# A helical minibinder against a ricin B lectin domain

The target is a ricin B lectin domain-containing protein from Lachnoanaerobaculum gingivalis: MIKPSFSSIGVSLSSASEISNGEYFFENAAGGVLTIDDYTGNGANVNITDISGLYRQMWRIEKLSDNSFKLTSMHTGKGVNVSGDGAVARENNRNVWAWEYVNDGTANWYIISDGDGWYRLICKYSGKALSVTSDENVVQRNYDSGKDQKWRIKSKASWDTEQQSQKTQEIQMGIIHIIHR

The starting binder has 73 residues: LSPGETFNDEDKKIMKKLGKFFKKLKKALKDGVDPKDARKKAIKDAEKYMKKNASNAKHQKIFVAFAYAVEAA

Predicted structure:
Amino acid sequence: MIKPSFSSIGVSLSSASEISNGEYFFENAAGGVLTIDDYTGNGANVNITDISGLYRQMWRIEKLSDNSFKLTSMHTGKGVNVSGDGAVARENNRNVWAWEYVNDGTANWYIISDGDGWYRLICKYSGKALSVTSDENVVQRNYDSGKDQKWRIKSKASWDTEQQSQKTQEIQMGIIHIIHR
Amino acid sequence: LSPGETFNDEDKKIMKKLGKFFKKLKKALKDGVDPKDARKKAIKDAEKYMKKNASNAKHQKIFVAFAYAVEAA
Repeated sequence: MIKPSFSSIGVSLSSASEISNGEYFFENAAGGVLTIDDYTGNGANVNITDISGLYRQMWRIEKLSDNSFKLTSMHTGKGVNVSGDGAVARENNRNVWAWEYVNDGTANWYIISDGDGWYRLICKYSGKALSVTSDENVVQRNYDSGKDQKWRIKSKASWDTEQQSQKTQEIQMGIIHIIHR
Repeated sequence: LSPGETFNDEDKKIMKKLGKFFKKLKKALKDGVDPKDARKKAIKDAEKYMKKNASNAKHQKIFVAFAYAVEAA
């Protein structure tokens, strides 16, 4: 098993412990949010889509006793899982998909602050970073500080509030258009 | 499949194995097995196989297509 050195990844576990349990979107710095496919069974893919507020884009996090996080879909309850087992599950570019959660490390993620509002998500089993491919698929890769490996964590509650405010503003602008013709 | 993607020999082996699970499903349904139980068995057999043998998103897409076909049977 390959485990990243905390000194080599530049963050401490106390930074990861500052995120409360709850429901979140995970926005990638290259665009879009972590999304589960509509299929509800094991093997549903995990990919990137433009944020629209679907439950398929919302994830529940729960901090575990080892300071990693259980990350599960609000759509299905399935975990975010590196595919494969043994040495295969430690390889670069392994697909990440949704599977019934098992606490074996392949569905456990350290959520590590970079100190600028962005986070990296490091698989406990492999030490590799949750990453996005050029075709908007989600895999694990060695961390290289790429934008596709940087995630912003936005609460469902905060997003809901922003949408209500934007909806109110759009209605007001529509009224202005009607009044002005 | 994404533009430019093709099926290699590994992909075809997976599709062939899933095809065998689908044939067993169709036989079970014809033989009067409860459709819910027959579909569950087909999915469970395929999940076990795919957990060991799937390595990339293409294999995952093949599996999901199979799963939807099972639901439609």

## The site

The target offers W97, W99 and N137 from its strands, and Y39, N42, G43, A44, N45, S83, G84, N93, R94 and N95 from its loops. All structures and binding effects described here come from computation, with nothing measured experimentally.

The binder meets this surface with helix 2, helix 3 and the loop between them. On helix 2, E47 hydrogen bonds to target N42, and both E47 and K51 lie against target W99. In the loop, A54 rests on target W97 and makes a backbone hydrogen bond to target R94. On helix 3, Q60 hydrogen bonds to the backbone of target G43 and touches target N45 and W97. Binder F63 covers that same glycine, while binder V64, A67 and Y68 gather around target Y39.

Every substitution is made in the binder, and each mutant is built on and compared with the running best, initially the starting design.

## The helices facing target Y39 and W99

Y68R leaves the modelled interaction about as strong as before. The tyrosine lies against target Y39, whereas the arginine forms a salt bridge with target D38. An aromatic contact is exchanged for a charge pair, apparently at equal value, and the starting design remains the running best.

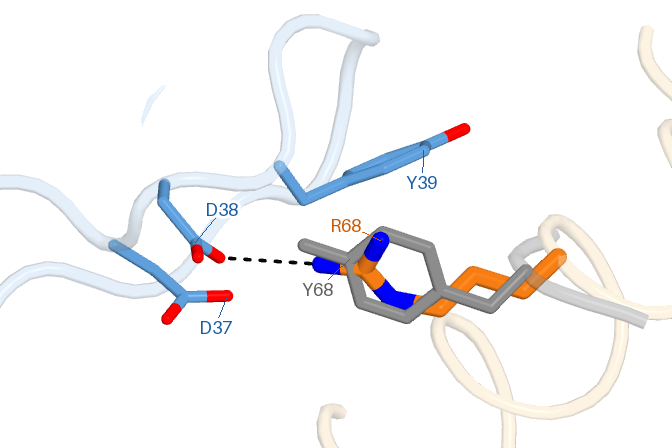
Y68R beside target D37, D38 and Y39, with the old side chain gray, the new one orange and target residues blue. In every panel, a dashed line is a polar contact in that particular model; only those that persist from model to model count as bonds in the text.

K51L/Y68M is a poorer predicted binder. The original lysine lies on target W99 and the tyrosine on target Y39, but the mutant cannot be placed reliably, so its contacts are unknown. Lysine can offer a tryptophan both a long carbon chain and a positive charge, which leucine does not reproduce. Either substitution could be responsible, however, and neither is kept.

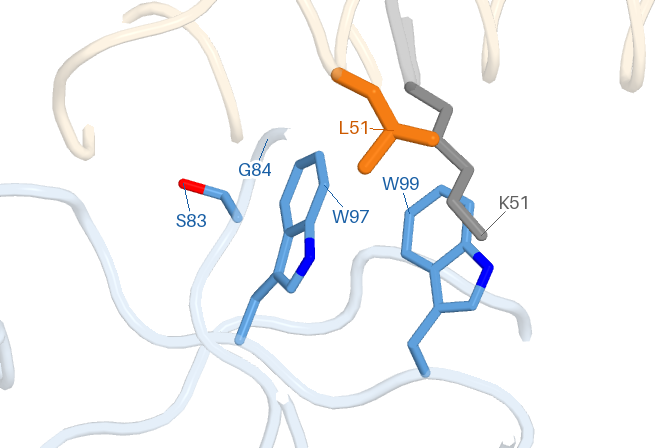
K51L near target S83, G84, W97 and W99.

With V64L, the modelled interaction gets weaker. Valine sits against target Y39, and the leucine version has no dependable binding pose. Both side chains are hydrophobic, so the likelier problem is size or shape: leucine reaches farther from the helix and may disturb a close fit. Valine stays.

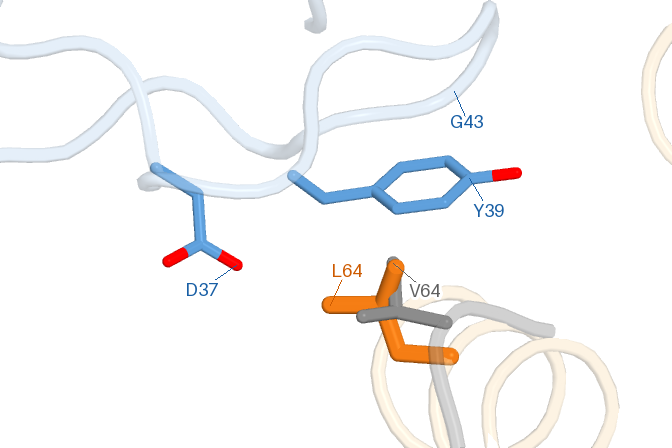
V64L with target D37, Y39 and G43.

F63L makes no appreciable difference to predicted binding. Phenylalanine covers target G43, while leucine contacts target W99 instead. This position seems able to use more than one hydrophobic side chain, each finding its own neighbour. With nothing gained, F63 is retained.

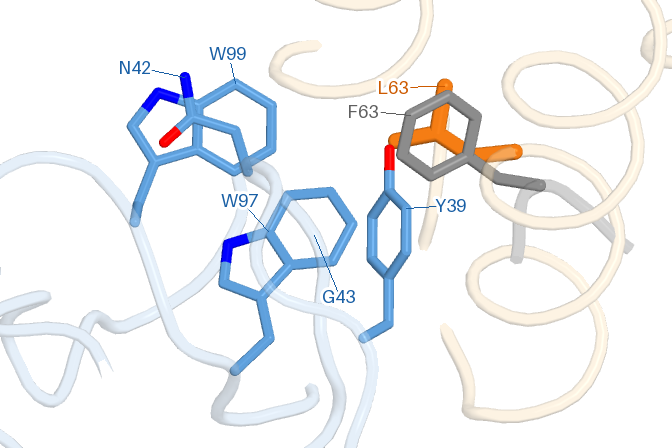
F63L among target Y39, N42, G43, W97 and W99.

The double mutant V64L/A67L is a poorer predicted binder and is set aside. Both original residues are small and touch target Y39, and with two leucines the complex is too uncertain to interpret. V64L is unfavorable alone, so this says little about A67L except that it provides no rescue.

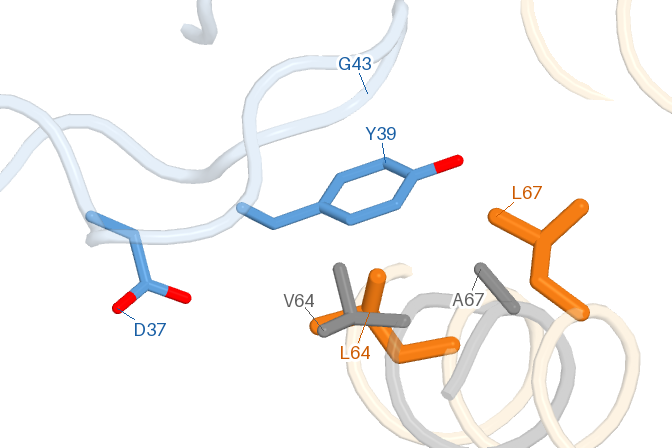
V64L/A67L next to target D37, Y39 and G43.

## Helix 2 at target N42

I43Q/E47P weakens the modelled interaction. Binder I43 has no consistent target contact, but E47 hydrogen bonds to target N42 and lies against both it and target W99. No reliable pose emerges for the mutant. Proline cannot make that side-chain bond and tends to disrupt helices, while losing isoleucine might affect the binder's own fold. Both original residues stay.

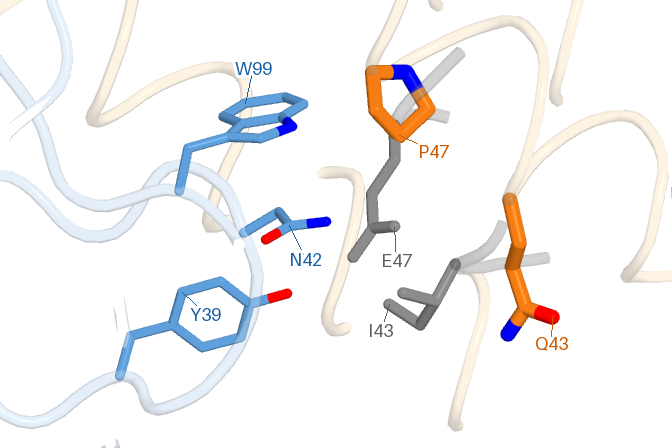
I43Q/E47P, shown with target Y39, N42 and W99.

For E47D/Y68K, predicted binding is also poorer, and the running best is unchanged. The contacts of E47 with target N42 and W99, and of Y68 with target Y39, give way to an uncertain arrangement. Aspartate keeps glutamate's charge but is one carbon shorter, so it may not reach as well. The tolerance of arginine at 68 casts some suspicion on E47D, without isolating it.

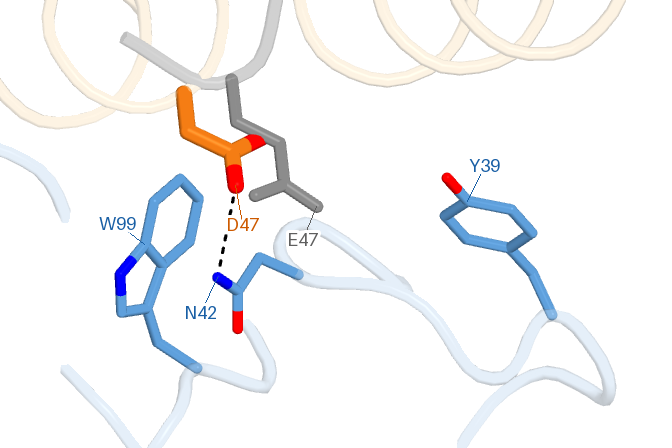
E47D near target Y39, N42 and W99.

## The loop and the start of helix 3

S55K is a better predicted binder and becomes the running best. Serine only grazes target R94 and N95. Lysine lies along R94, and its backbone hydrogen bonds to the backbone of N95. Because that bond uses no side-chain atoms, the gain may reflect how the loop sits as much as anything lysine itself touches.

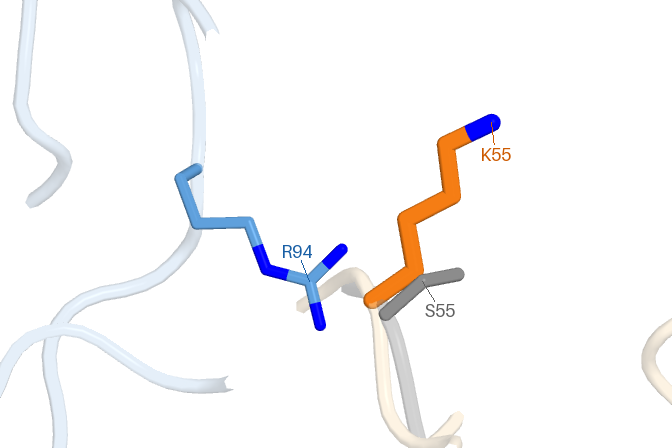
S55K alongside target R94.

Under Q60N/F63D, the modelled interaction gets much weaker. Originally Q60 bonds to the backbone of target G43 and touches target N45 and W97, while F63 covers G43; the mutant has no trustworthy pose. Putting a charge in place of a hydrophobic ring could be costly, since aspartate would have to shed water at the interface. The two effects cannot be separated here, and the pair is dropped.

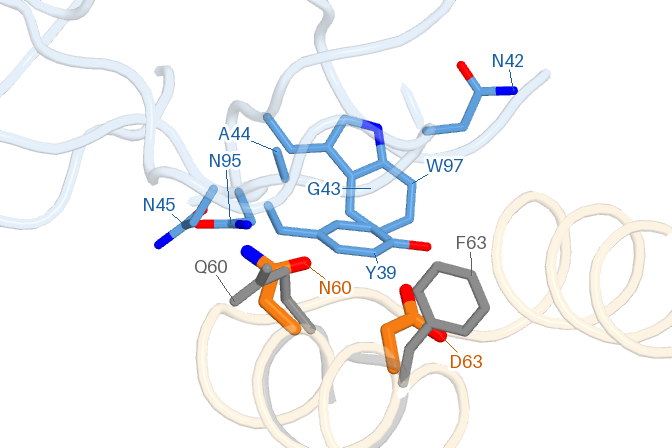
Q60N/F63D laid onto the earlier design's pose, with target Y39, N42, G43, A44, N45, N95 and W97.

A54E gives a far poorer predicted binder. Alanine rests on target W97 while making a backbone hydrogen bond to target R94, and with glutamate the binder no longer docks convincingly. A nearby arginine might seem to invite an acid, but the alanine's methyl group faces an aromatic ring. There is probably too little room, or too little water, for a long charged side chain. A54 stays.

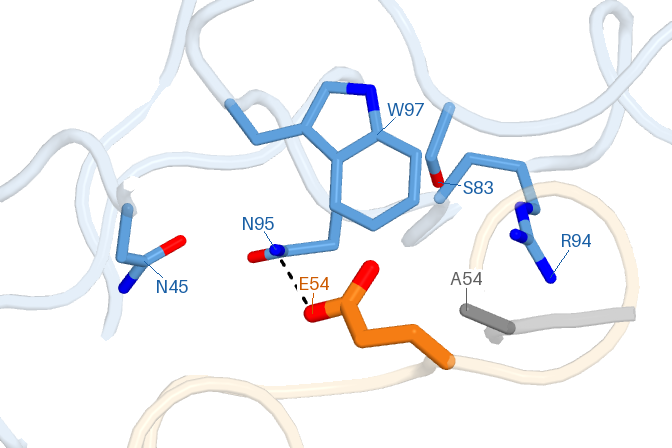
A54E amid target N45, S83, R94, N95 and W97.

The modelled interaction gets weaker with Q60N/Y68M, which is not carried forward. Binder N60 keeps glutamine's bond to the backbone of target G43 and its contacts with target N45 and W97, and adds a hydrogen bond to target N95. Binder M68 loses the contact with target Y39. These contacts do not settle the cause. They do show that asparagine can fit at 60, which points tentatively to F63D in the earlier pair.

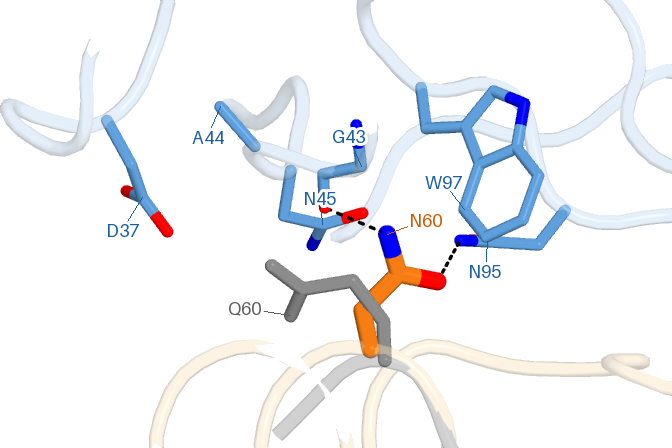
Q60N with target D37, G43, A44, N45, N95 and W97.

K55D/Q60E is a much poorer predicted binder, so both substitutions are discarded. K55 had engaged target R94 and N95, and Q60 target G43, N45 and W97, but the mutant's placement is unresolved. Glutamate has glutamine's shape without its ability to donate a hydrogen bond, which would matter if the partner is a backbone carbonyl. Aspartate at 55 might also unsettle the loop.

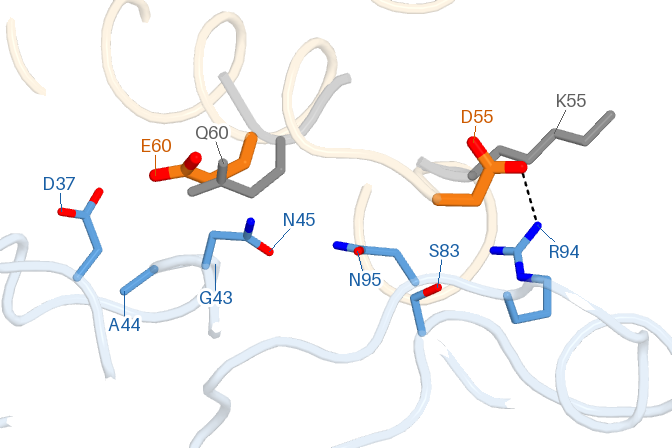
K55D/Q60E near target D37, G43, A44, N45, S83, R94 and N95.

With K17E/Q60S, the modelled interaction gets much stronger, making this the running best. Position 17, on helix 1, has no lasting target contact as either lysine or glutamate. Serine at 60 keeps the hydrogen bond to the backbone of target G43 and adds one to the backbone of target N45. It still lies against N45, though the contact with target W97 drops out in this model.

A short hydroxyl side chain may let helix 3 settle closer to the target's backbone. That makes Q60S the more visible explanation, but K17E is never tried alone and could contribute through charge or helix stability.

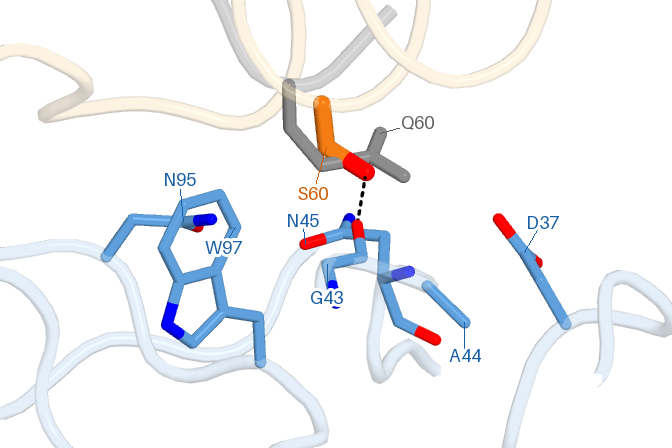
Q60S beside target D37, G43, A44, N45, N95 and W97.

K55G/N56S is a better predicted binder and takes over as the running best, retaining E17 and S60. Glycine preserves the backbone-to-backbone bond that K55 makes with target N95, so that bond does not need lysine. Binder N56 only brushes N95, whereas S56 makes a backbone hydrogen bond to it. Glycine's flexibility may help the loop line up, although the credit belongs to the pair.

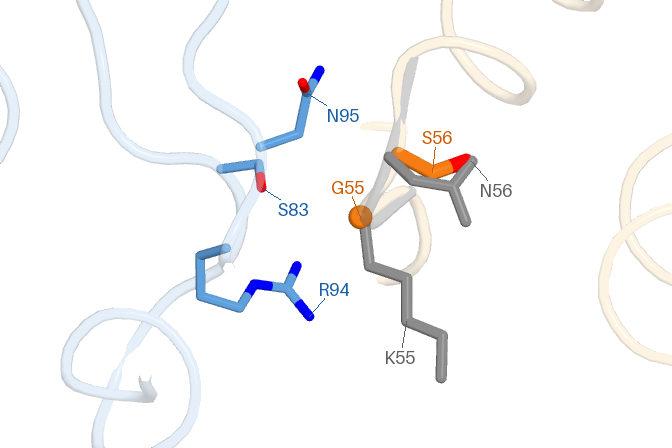
K55G/N56S with target S83, R94 and N95.

## Side chains facing target Y39 and W97

V64Y makes the modelled interaction weaker. Where valine touches only target Y39, tyrosine also reaches target D37 and A44 and hydrogen bonds to D37 and the backbone of target N45. Elsewhere, binder F63 leaves target G43, and binder S60 loses its bond to the N45 backbone and a contact with target W97 that is present in the running best. The large ring seems to gain its contacts by displacing its neighbours. As with leucine, extra bulk is unfavorable, and valine stays.

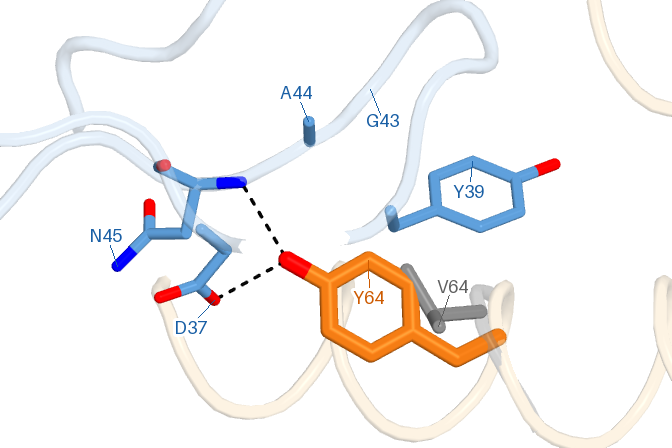
V64Y among target D37, Y39, G43, A44 and N45.

M50E yields a far poorer predicted binder and is not kept. Methionine makes only a glancing contact with target W97, and the mutant has no reliable pose, so contacts alone do not explain so large a loss. Glutamate may bring a charge into a sheltered space, or remove hydrophobic support from the binder's own helices.

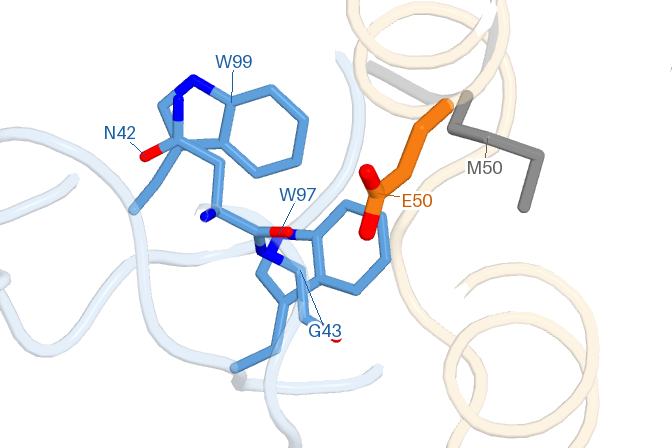
M50E laid onto the earlier design's pose, with target N42, G43, W97 and W99.

Predicted binding is essentially unchanged by Y68G. Glycine gives up the contact with target Y39, and binder F63 also slips off target G43, at no evident net cost. Together with Y68R, this suggests that the ring at 68 is dispensable, and makes position 68 a less convincing culprit in the double mutants. The running best keeps its tyrosine.

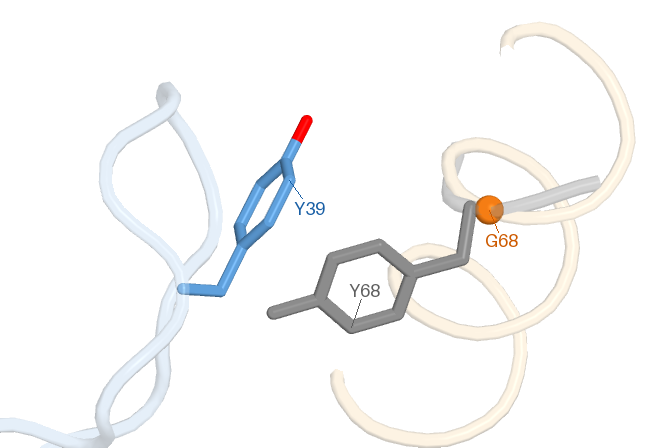
Y68G next to target Y39.

## The interface as a whole

The best design overall carries K17E/S55G/N56S/Q60S relative to the start. It is a far better predicted binder, with a confidently modelled interface: LSPGETFNDEDKKIMKELGKFFKKLKKALKDGVDPKDARKKAIKDAEKYMKKNAGSAKHSKIFVAFAYAVEAA

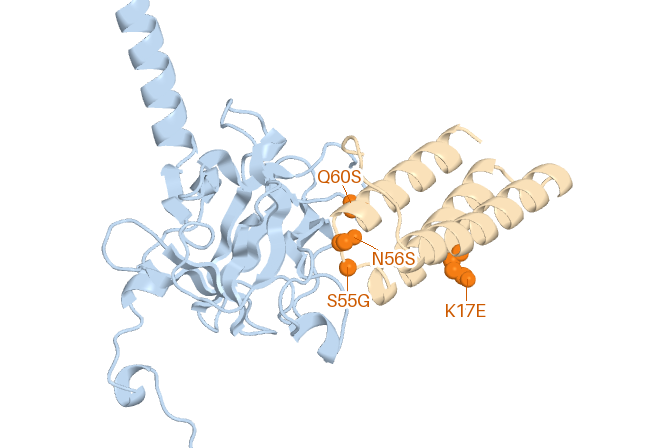
The whole final complex, with the target pale blue, the binder pale orange and side chains that differ from the start as orange spheres.

The predictions favor a binder that fits closely against the target's loops and makes backbone hydrogen bonds. At binder 60 they favor serine, reaching the backbone of target G43 and N45, although it arrives together with K17E. In the binder's loop they favor alanine at 54, against target W97 and R94, followed by glycine and serine at 55 and 56 along target N95.

On helix 2, the favored design keeps the long side chains of E47 and K51 at target N42 and W99, though the evidence for each comes only from double mutants. M50 is worth keeping despite its slight contact. On helix 3, the predictions suit a hydrophobic residue at 63, either phenylalanine or leucine, and a compact valine at 64 against target Y39, with alanine retained beside it at 67. Position 68 is permissive.

The clearest things to avoid are glutamate at binder 50 or 54, near target W97, and larger side chains at 64. Acids at binder 55, 60 and 63 and proline at 47 are also suspect, though seen only in pairs. In these predictions, an added contact is worth little if it pulls the rest of the interface out of place.